# Designing a minibinder for ribosomal RNA methyltransferase E

The target is ribosomal RNA small subunit methyltransferase E from Mycobacteriales, an enzyme that methylates 16S rRNA.

Target sequence: MSRPVYVQEFPTPPTVGKVIELTGDEGRHAVSVKRTSVGEQIELVDGHGTRAVITVTGVSGKDRLVGVVDCVASEPAPRPTVTVVQALPKAARSELTVDLLTQAGADVIVPWQAGRSVANWGKKQDKGLAKWRAAARAAAKQSRRSRIPEITPVADQAAVVALIQAAPLALMLHEDATGKITDQPVAQVDSVVLIIGPEGGISPAELDAFTAAGAHPVRLGPEVLRTASAGMVALAALGAVTDRW

Starting binder, 71 residues: GMEAAIARFAAYLGELLALYLKRMERKAREEAGSGEPEALRAARQRRKLERFLAILAAVYEVFVQEQKEAQ

Backbone model:
Amino acid sequence: MSRPVYVQEFPTPPTVGKVIELTGDEGRHAVSVKRTSVGEQIELVDGHGTRAVITVTGVSGKDRLVGVVDCVASEPAPRPTVTVVQALPKAARSELTVDLLTQAGADVIVPWQAGRSVANWGKKQDKGLAKWRAAARAAAKQSRRSRIPEITPVADQAAVVALIQAAPLALMLHEDATGKITDQPVAQVDSVVLIIGPEGGISPAELDAFTAAGAHPVRLGPEVLRTASAGMVALAALGAVTDRW
Amino acid sequence: GMEAAIARFAAYLGELLALYLKRMERKAREEAGSGEPEALRAARQRRKLERFLAILAAVYEVFVQEQKEAQ
């Protein structure tokens, strides 16, 4: 049985033998929901690559837990890092998409208001972003990741073009592309931007703008998908040919 | 049909696994000269493979569910 994972910022770096306190919502989850006992081990992650295993030495109230650090790991960012520009999917698939991207190891997720996206957050962007950030945090904990992907503000087309221009390599999933994602020079760069269109596809105008900016259209496989799983499949493909896994 | 799409997708996941295993074999040769005990290297490689297989399994399950919903 895997040890439960909780998210904890560390005011000072954790070291073996130090005492750490878990409080707030994470403390309540550990104490009242999970009913953690003295003597059990749990894992704390800071969301930025630090993982500490602690042995619980005290539990108090509904939401306070204290433990001693048994070991610490500093997990480096994977190389290449992958920024996923994700067109807003249909509302029913929105949180699932973030869950799958997080499980597959996305480092940054950029919600993109694509022309053919059915979903339009409009002035409700803050609610959409909050849901995506909560989904990423939950998926990272469930997947036992020490890194929680960053969710950026919603991008328009100009912002996506700027990301493409700044990246050493930008790839765009497109069903008509002839180049395979696995044949791209992804192991030779420190970061990759990956662009995933909505269910209705990347528009011709977006295709022209992104390719003019430097994005390489690539295909994922014979059944290239504009679905919730497309990003996860792409990240798996990148993992097959890089040191990310 | 749905069964044909699932079969082609499974074959694609098999291709990804083959690429991954080829890369793992190369990394194992490179790491053999590191001075790290072989048992620790083998355990690390096993954990990486298990993580990759879990991702492929999850991808497969989501794809199959999406095909069923598309009916």

The site centers on a largely nonpolar target helix carrying M232, V233, A236, A237 and A240. A loop containing L220, G221, P222, E223 and R226 precedes it, and another containing D243 and W245 follows. The binder meets this surface with two helices.

All structures and binding outcomes here are computational estimates, and none has been measured. Each design is compared with the baseline, the best sequence so far, beginning with the starting binder.

## K27H

Would you rate K27H as positive, negative or null for affinity?

Prediction: Null, most likely.

On binder helix 1, K27 forms a salt bridge with target D243. Histidine hydrogen-bonds to the same aspartate, apparently an even trade. The baseline keeps lysine.

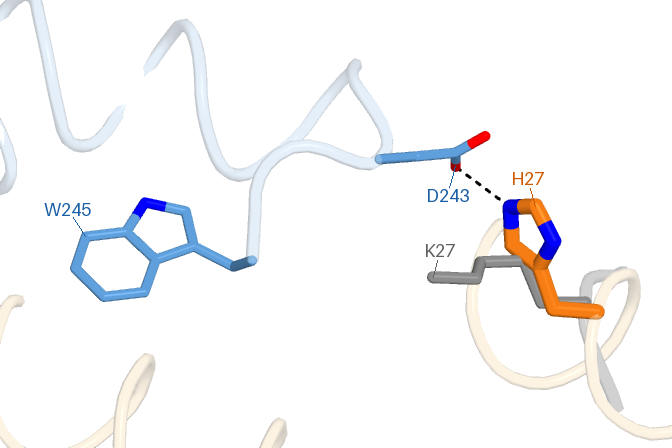
K27H near target D243 and W245, with the old side chain gray, the new one orange and target residues blue. Only one of the repeated predictions is pictured each time, with dashes for its possible hydrogen bonds; the description keeps to bonds found in a majority of the models.

## I55Y

Would ordering I55Y give you a better binder than the baseline?

Prediction: No, an equivalent one.

I55, on binder helix 2, rests against target A236 and W245. Tyrosine keeps both, reaches A104 and M232, and hydrogen-bonds to the M232 backbone. Binder Y20 and R23 also gain contacts, while K48 leaves W245. The added contacts bring no clear benefit, and isoleucine stays.

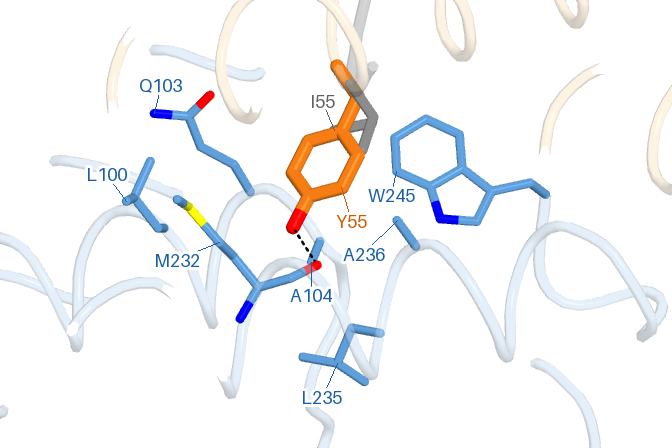
I55Y among target A104, M232, A236 and W245.

## E66K

Is E66K expected to enhance or reduce affinity?

Prediction: It is expected to reduce it.

E66, late in binder helix 2, only grazes target A228 and S229. Lysine places a positive charge near target R93, so repulsion is a plausible cause. Binder R8 also stops packing against target E223. Glutamate is retained.

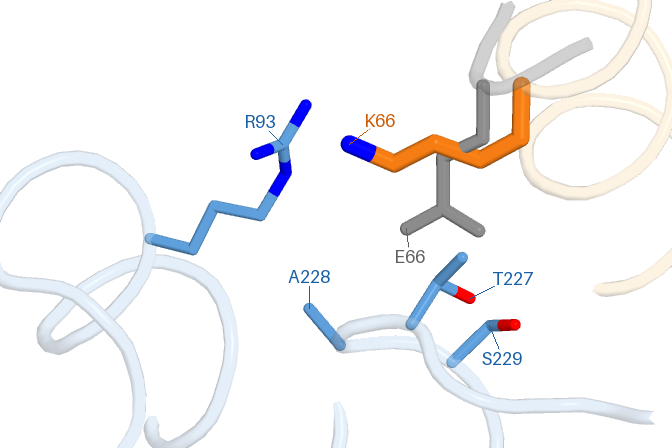
E66K beside target R93, A228 and S229.

## L16Y

Is the L16Y design worse at binding than the baseline?

Prediction: Yes, worse.

L16, on binder helix 1, sits against target A237. Tyrosine preserves that contact, adds T182 and hydrogen-bonds to the L220 backbone. These gains do not explain the decline, though the ring may be too bulky here. Leucine stays.

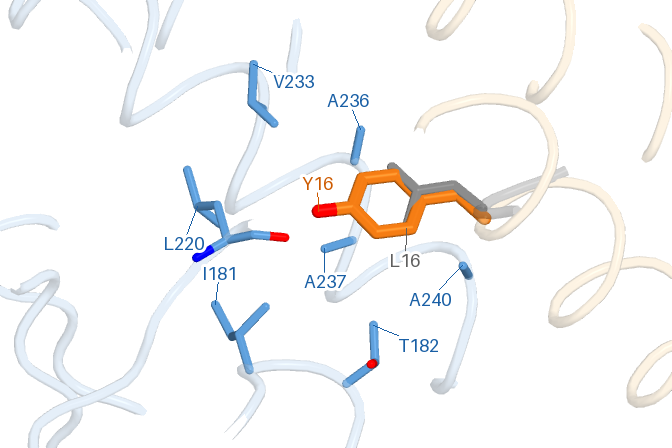
L16Y with target T182, L220 and A237.

## Y20N

Does Y20N sacrifice binding strength?

Prediction: No, modelled strength is preserved.

Y20, on binder helix 1, leans on target A240. Asparagine still touches it, and their backbones form a hydrogen bond, although binder Y12 loses its packing against target L220. The large ring appears dispensable, but the baseline is unchanged.

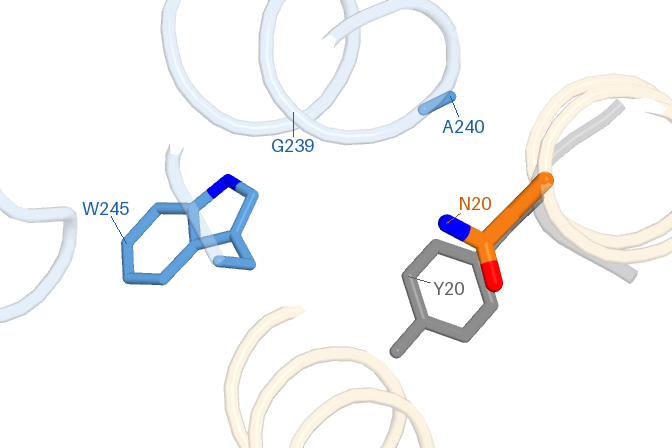
Y20N near target G239, A240 and W245.

## Y20H

How does the Y20H design bind compared with the baseline?

Prediction: About as tightly.

Histidine maintains the contact with target A240 and hydrogen-bonds to the G239 backbone. Together with asparagine, this suggests that several side chains can serve at binder position 20. Tyrosine remains.

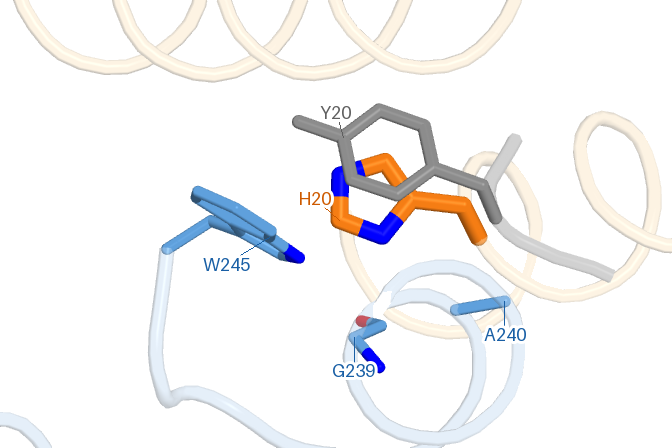
Y20H near target G239, A240 and W245.

## K27E

Is K27E positive, negative or null for affinity?

Prediction: Probably null.

Glutamate replaces the binder's salt bridge to target D243 with neighboring negative charges, yet no clear penalty follows. Since histidine is also tolerated, this pairing probably contributes little, perhaps because water screens it. K27 stays.

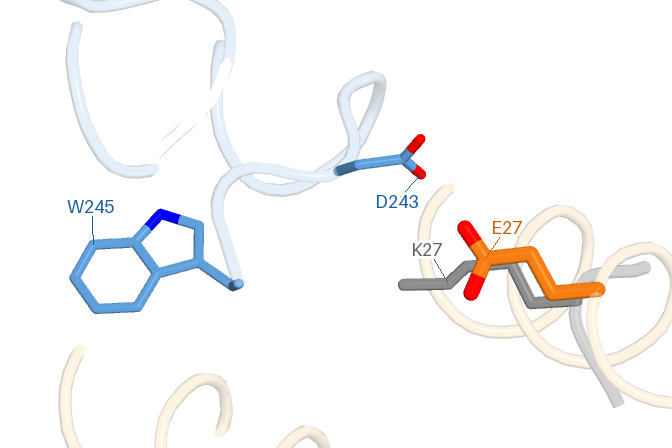
K27E beside target D243 and W245.

## Y12K

Would choosing Y12K get you a better binder?

Prediction: No, a far worse one.

Y12, on binder helix 1, lies across target L220, G221 and P222 and hydrogen-bonds to the L220 backbone. Lysine finds no stable contact, and binder R8, L19 and R51 lose packing too. The ring seems to help seat the wider interface, and it is kept.

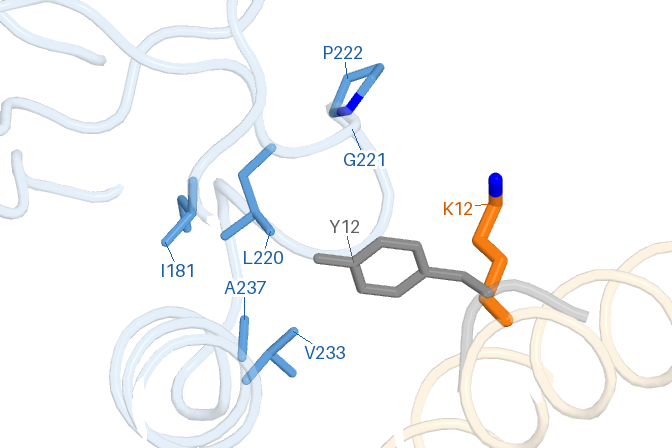
Y12K at target L220, G221 and P222.

## F52Y

Should F52Y enhance affinity or reduce it?

Prediction: It should enhance it.

F52, on binder helix 2, contacts target A240 and W245. Tyrosine retains both, adds G239 and hydrogen-bonds to the A236 backbone. Its hydroxyl likely supplies a polar partner without disturbing the ring's fit. Binder Y20 and R23 gain contacts with W245, while K48 loses its own. F52Y joins the baseline.

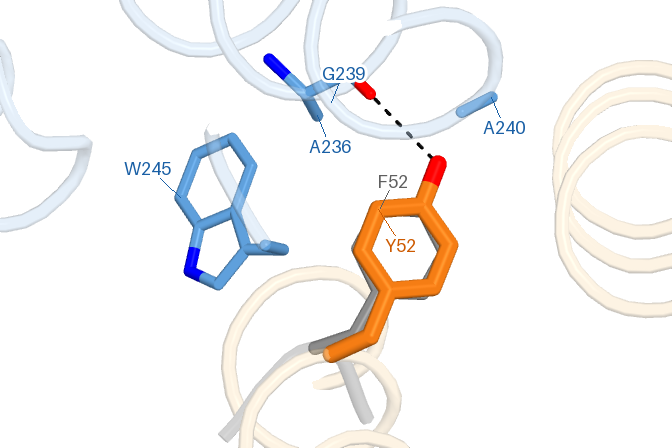
F52Y among target A236, G239, A240 and W245.

## Y12R

Does Y12R bind worse than the new baseline?

Prediction: Yes, it does.

In this baseline, binder Y12 covers target G221 and P222. Arginine exchanges that packing for a hydrogen bond to the L220 backbone and a salt bridge with E223. Meanwhile, binder R8 loses its hold on E223, so the new bridge may merely replace an existing one. Tyrosine stays.

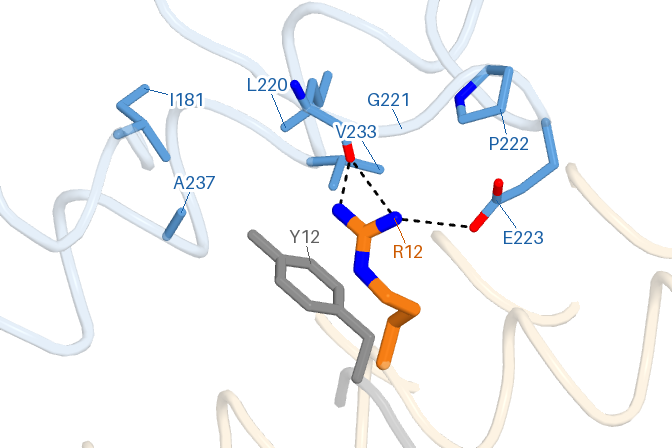
Y12R with target L220, G221, P222 and E223.

## L56G

Does L56G give up binding strength?

Prediction: Yes, computed strength falls.

Binder L56 only brushes target A236, and glycine makes no lasting contact. Packing shifts elsewhere, with gains for some residues but losses at target G239, A240 and V241. Glycine's flexibility may destabilize helix 2, or leucine may support the binder's core. L56 is retained.

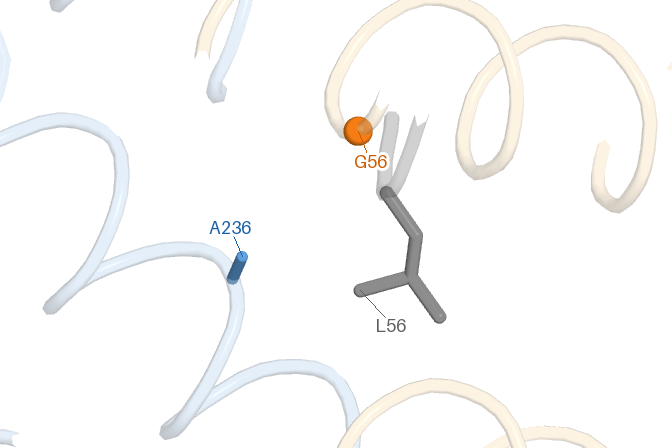
L56G opposite target A236.

## Y12L

How does binding with Y12L compare with the baseline?

Prediction: It is weaker.

Leucine only skims target L220, V224 and V233, leaving the tyrosine's contacts with G221 and P222 unreplaced. All three substitutions at binder position 12 lose this packing, suggesting that the ring's shape matters beyond simple hydrophobicity. Y12 remains.

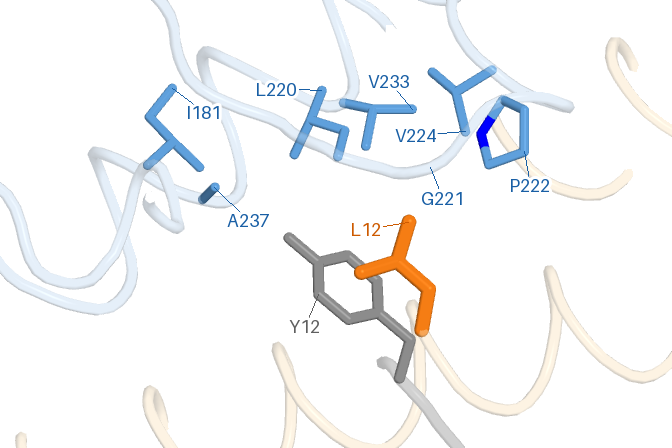
Y12L near target L220, G221, P222, V224 and V233.

## Y52L

Would you call Y52L positive, negative or null for affinity?

Prediction: Negative, most likely.

Leucine still meets target W245 but gives up G239, A240 and the hydrogen bond to A236. Binder R51 also loses W245 and sits near the like-charged target R145. Leucine probably lacks the reach this position needs, so tyrosine stays.

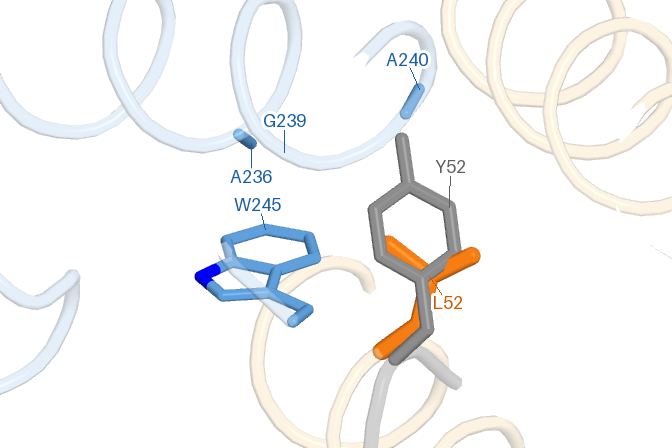
Y52L among target A236, G239, A240 and W245.

## A58L

Would ordering A58L improve on the binder you have?

Prediction: Yes, it should bind better.

A58, on binder helix 2, scarcely reaches target Q103 and M232. Leucine settles against both, plausibly filling space that alanine leaves empty. Binder V62 also gains contact with target M232, and binder R8 with target P222. A58L is carried forward alongside F52Y.

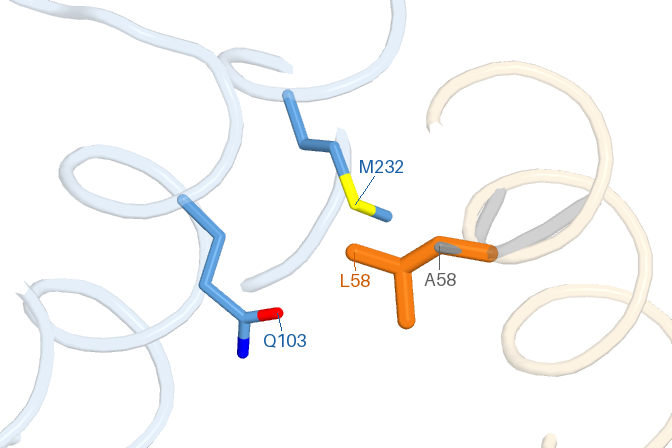
A58L beside target Q103 and M232.

## R8M

Is R8M likely to enhance or reduce affinity?

Prediction: It is likely to reduce it.

R8, early in binder helix 1, touches target P222 and forms a salt bridge with E223. Methionine keeps only P222. Polar contacts also rearrange: binder E66 gains target R93 and T227, while binder E69 loses target R226. The missing charge pair with E223 probably contributes to the decline. Arginine is kept.

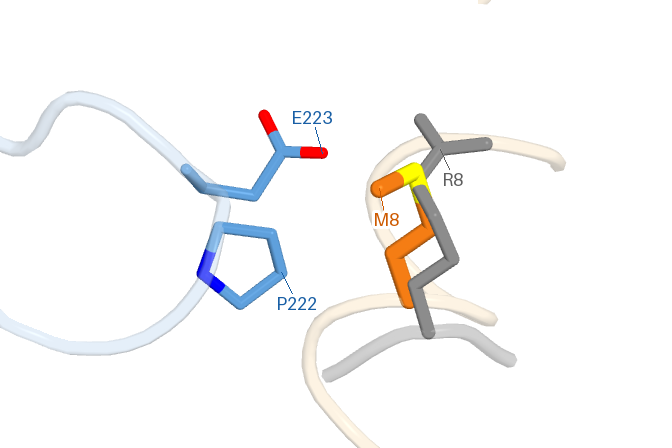
R8M at target P222 and E223.

## E66A

Does E66A cost any binding strength?

Prediction: No, expected strength is about the same.

Binder E66 now contacts target R226 and hydrogen-bonds to S229. Alanine loses the S229 bond but keeps the packing and backbone hydrogen bond with R226. Although the baseline has changed since E66K, this suggests that adding positive charge matters more than removing negative charge. Glutamate stays.

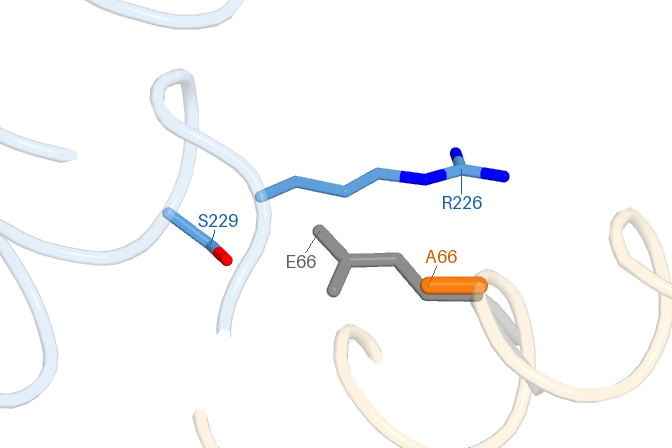
E66A near target R226 and S229.

## The final design

The best design overall is F52Y+A58L. It is predicted to bind far better than the start, with a confidently modelled interface.

Final sequence: GMEAAIARFAAYLGELLALYLKRMERKAREEAGSGEPEALRAARQRRKLERYLAILALVYEVFVQEQKEAQ

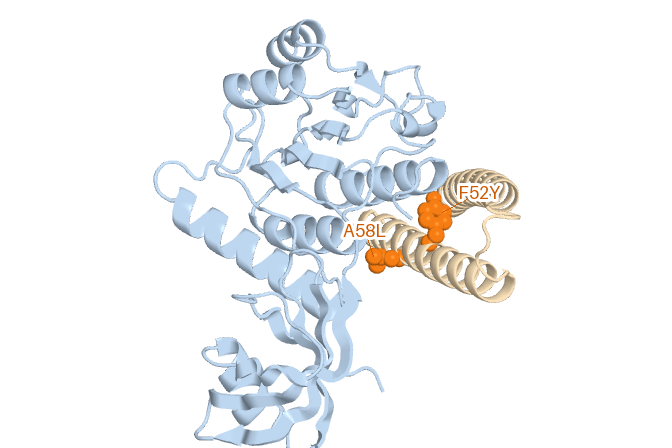
The final complex, with the target pale blue, the binder pale orange and the F52Y+A58L side chains as orange spheres.

## What this target wants from a binder

The predictions favor tyrosine at two binder positions: 12, lying across target G221 and P222, and 52, combining packing near target W245 with a hydrogen bond to the A236 backbone. They also favor leucine at 58 to reach target Q103 and M232, leucine over tyrosine at 16, and arginine at 8 to pair with target E223.

Binder F9, L19, V59, V62 and F63 supply further nonpolar contacts, while R23 and E69 form salt bridges, though none of these is varied here. Positions 20, 27 and 55 tolerate the substitutions tried, and position 66 accepts alanine.

The predictions argue against losing the ring at 12 or 52, placing lysine at 66 near target R93, or putting glycine at 56 within helix 2. Extra contacts alone do not ensure better predicted binding, so judge each side chain by how it fits its own part of the site.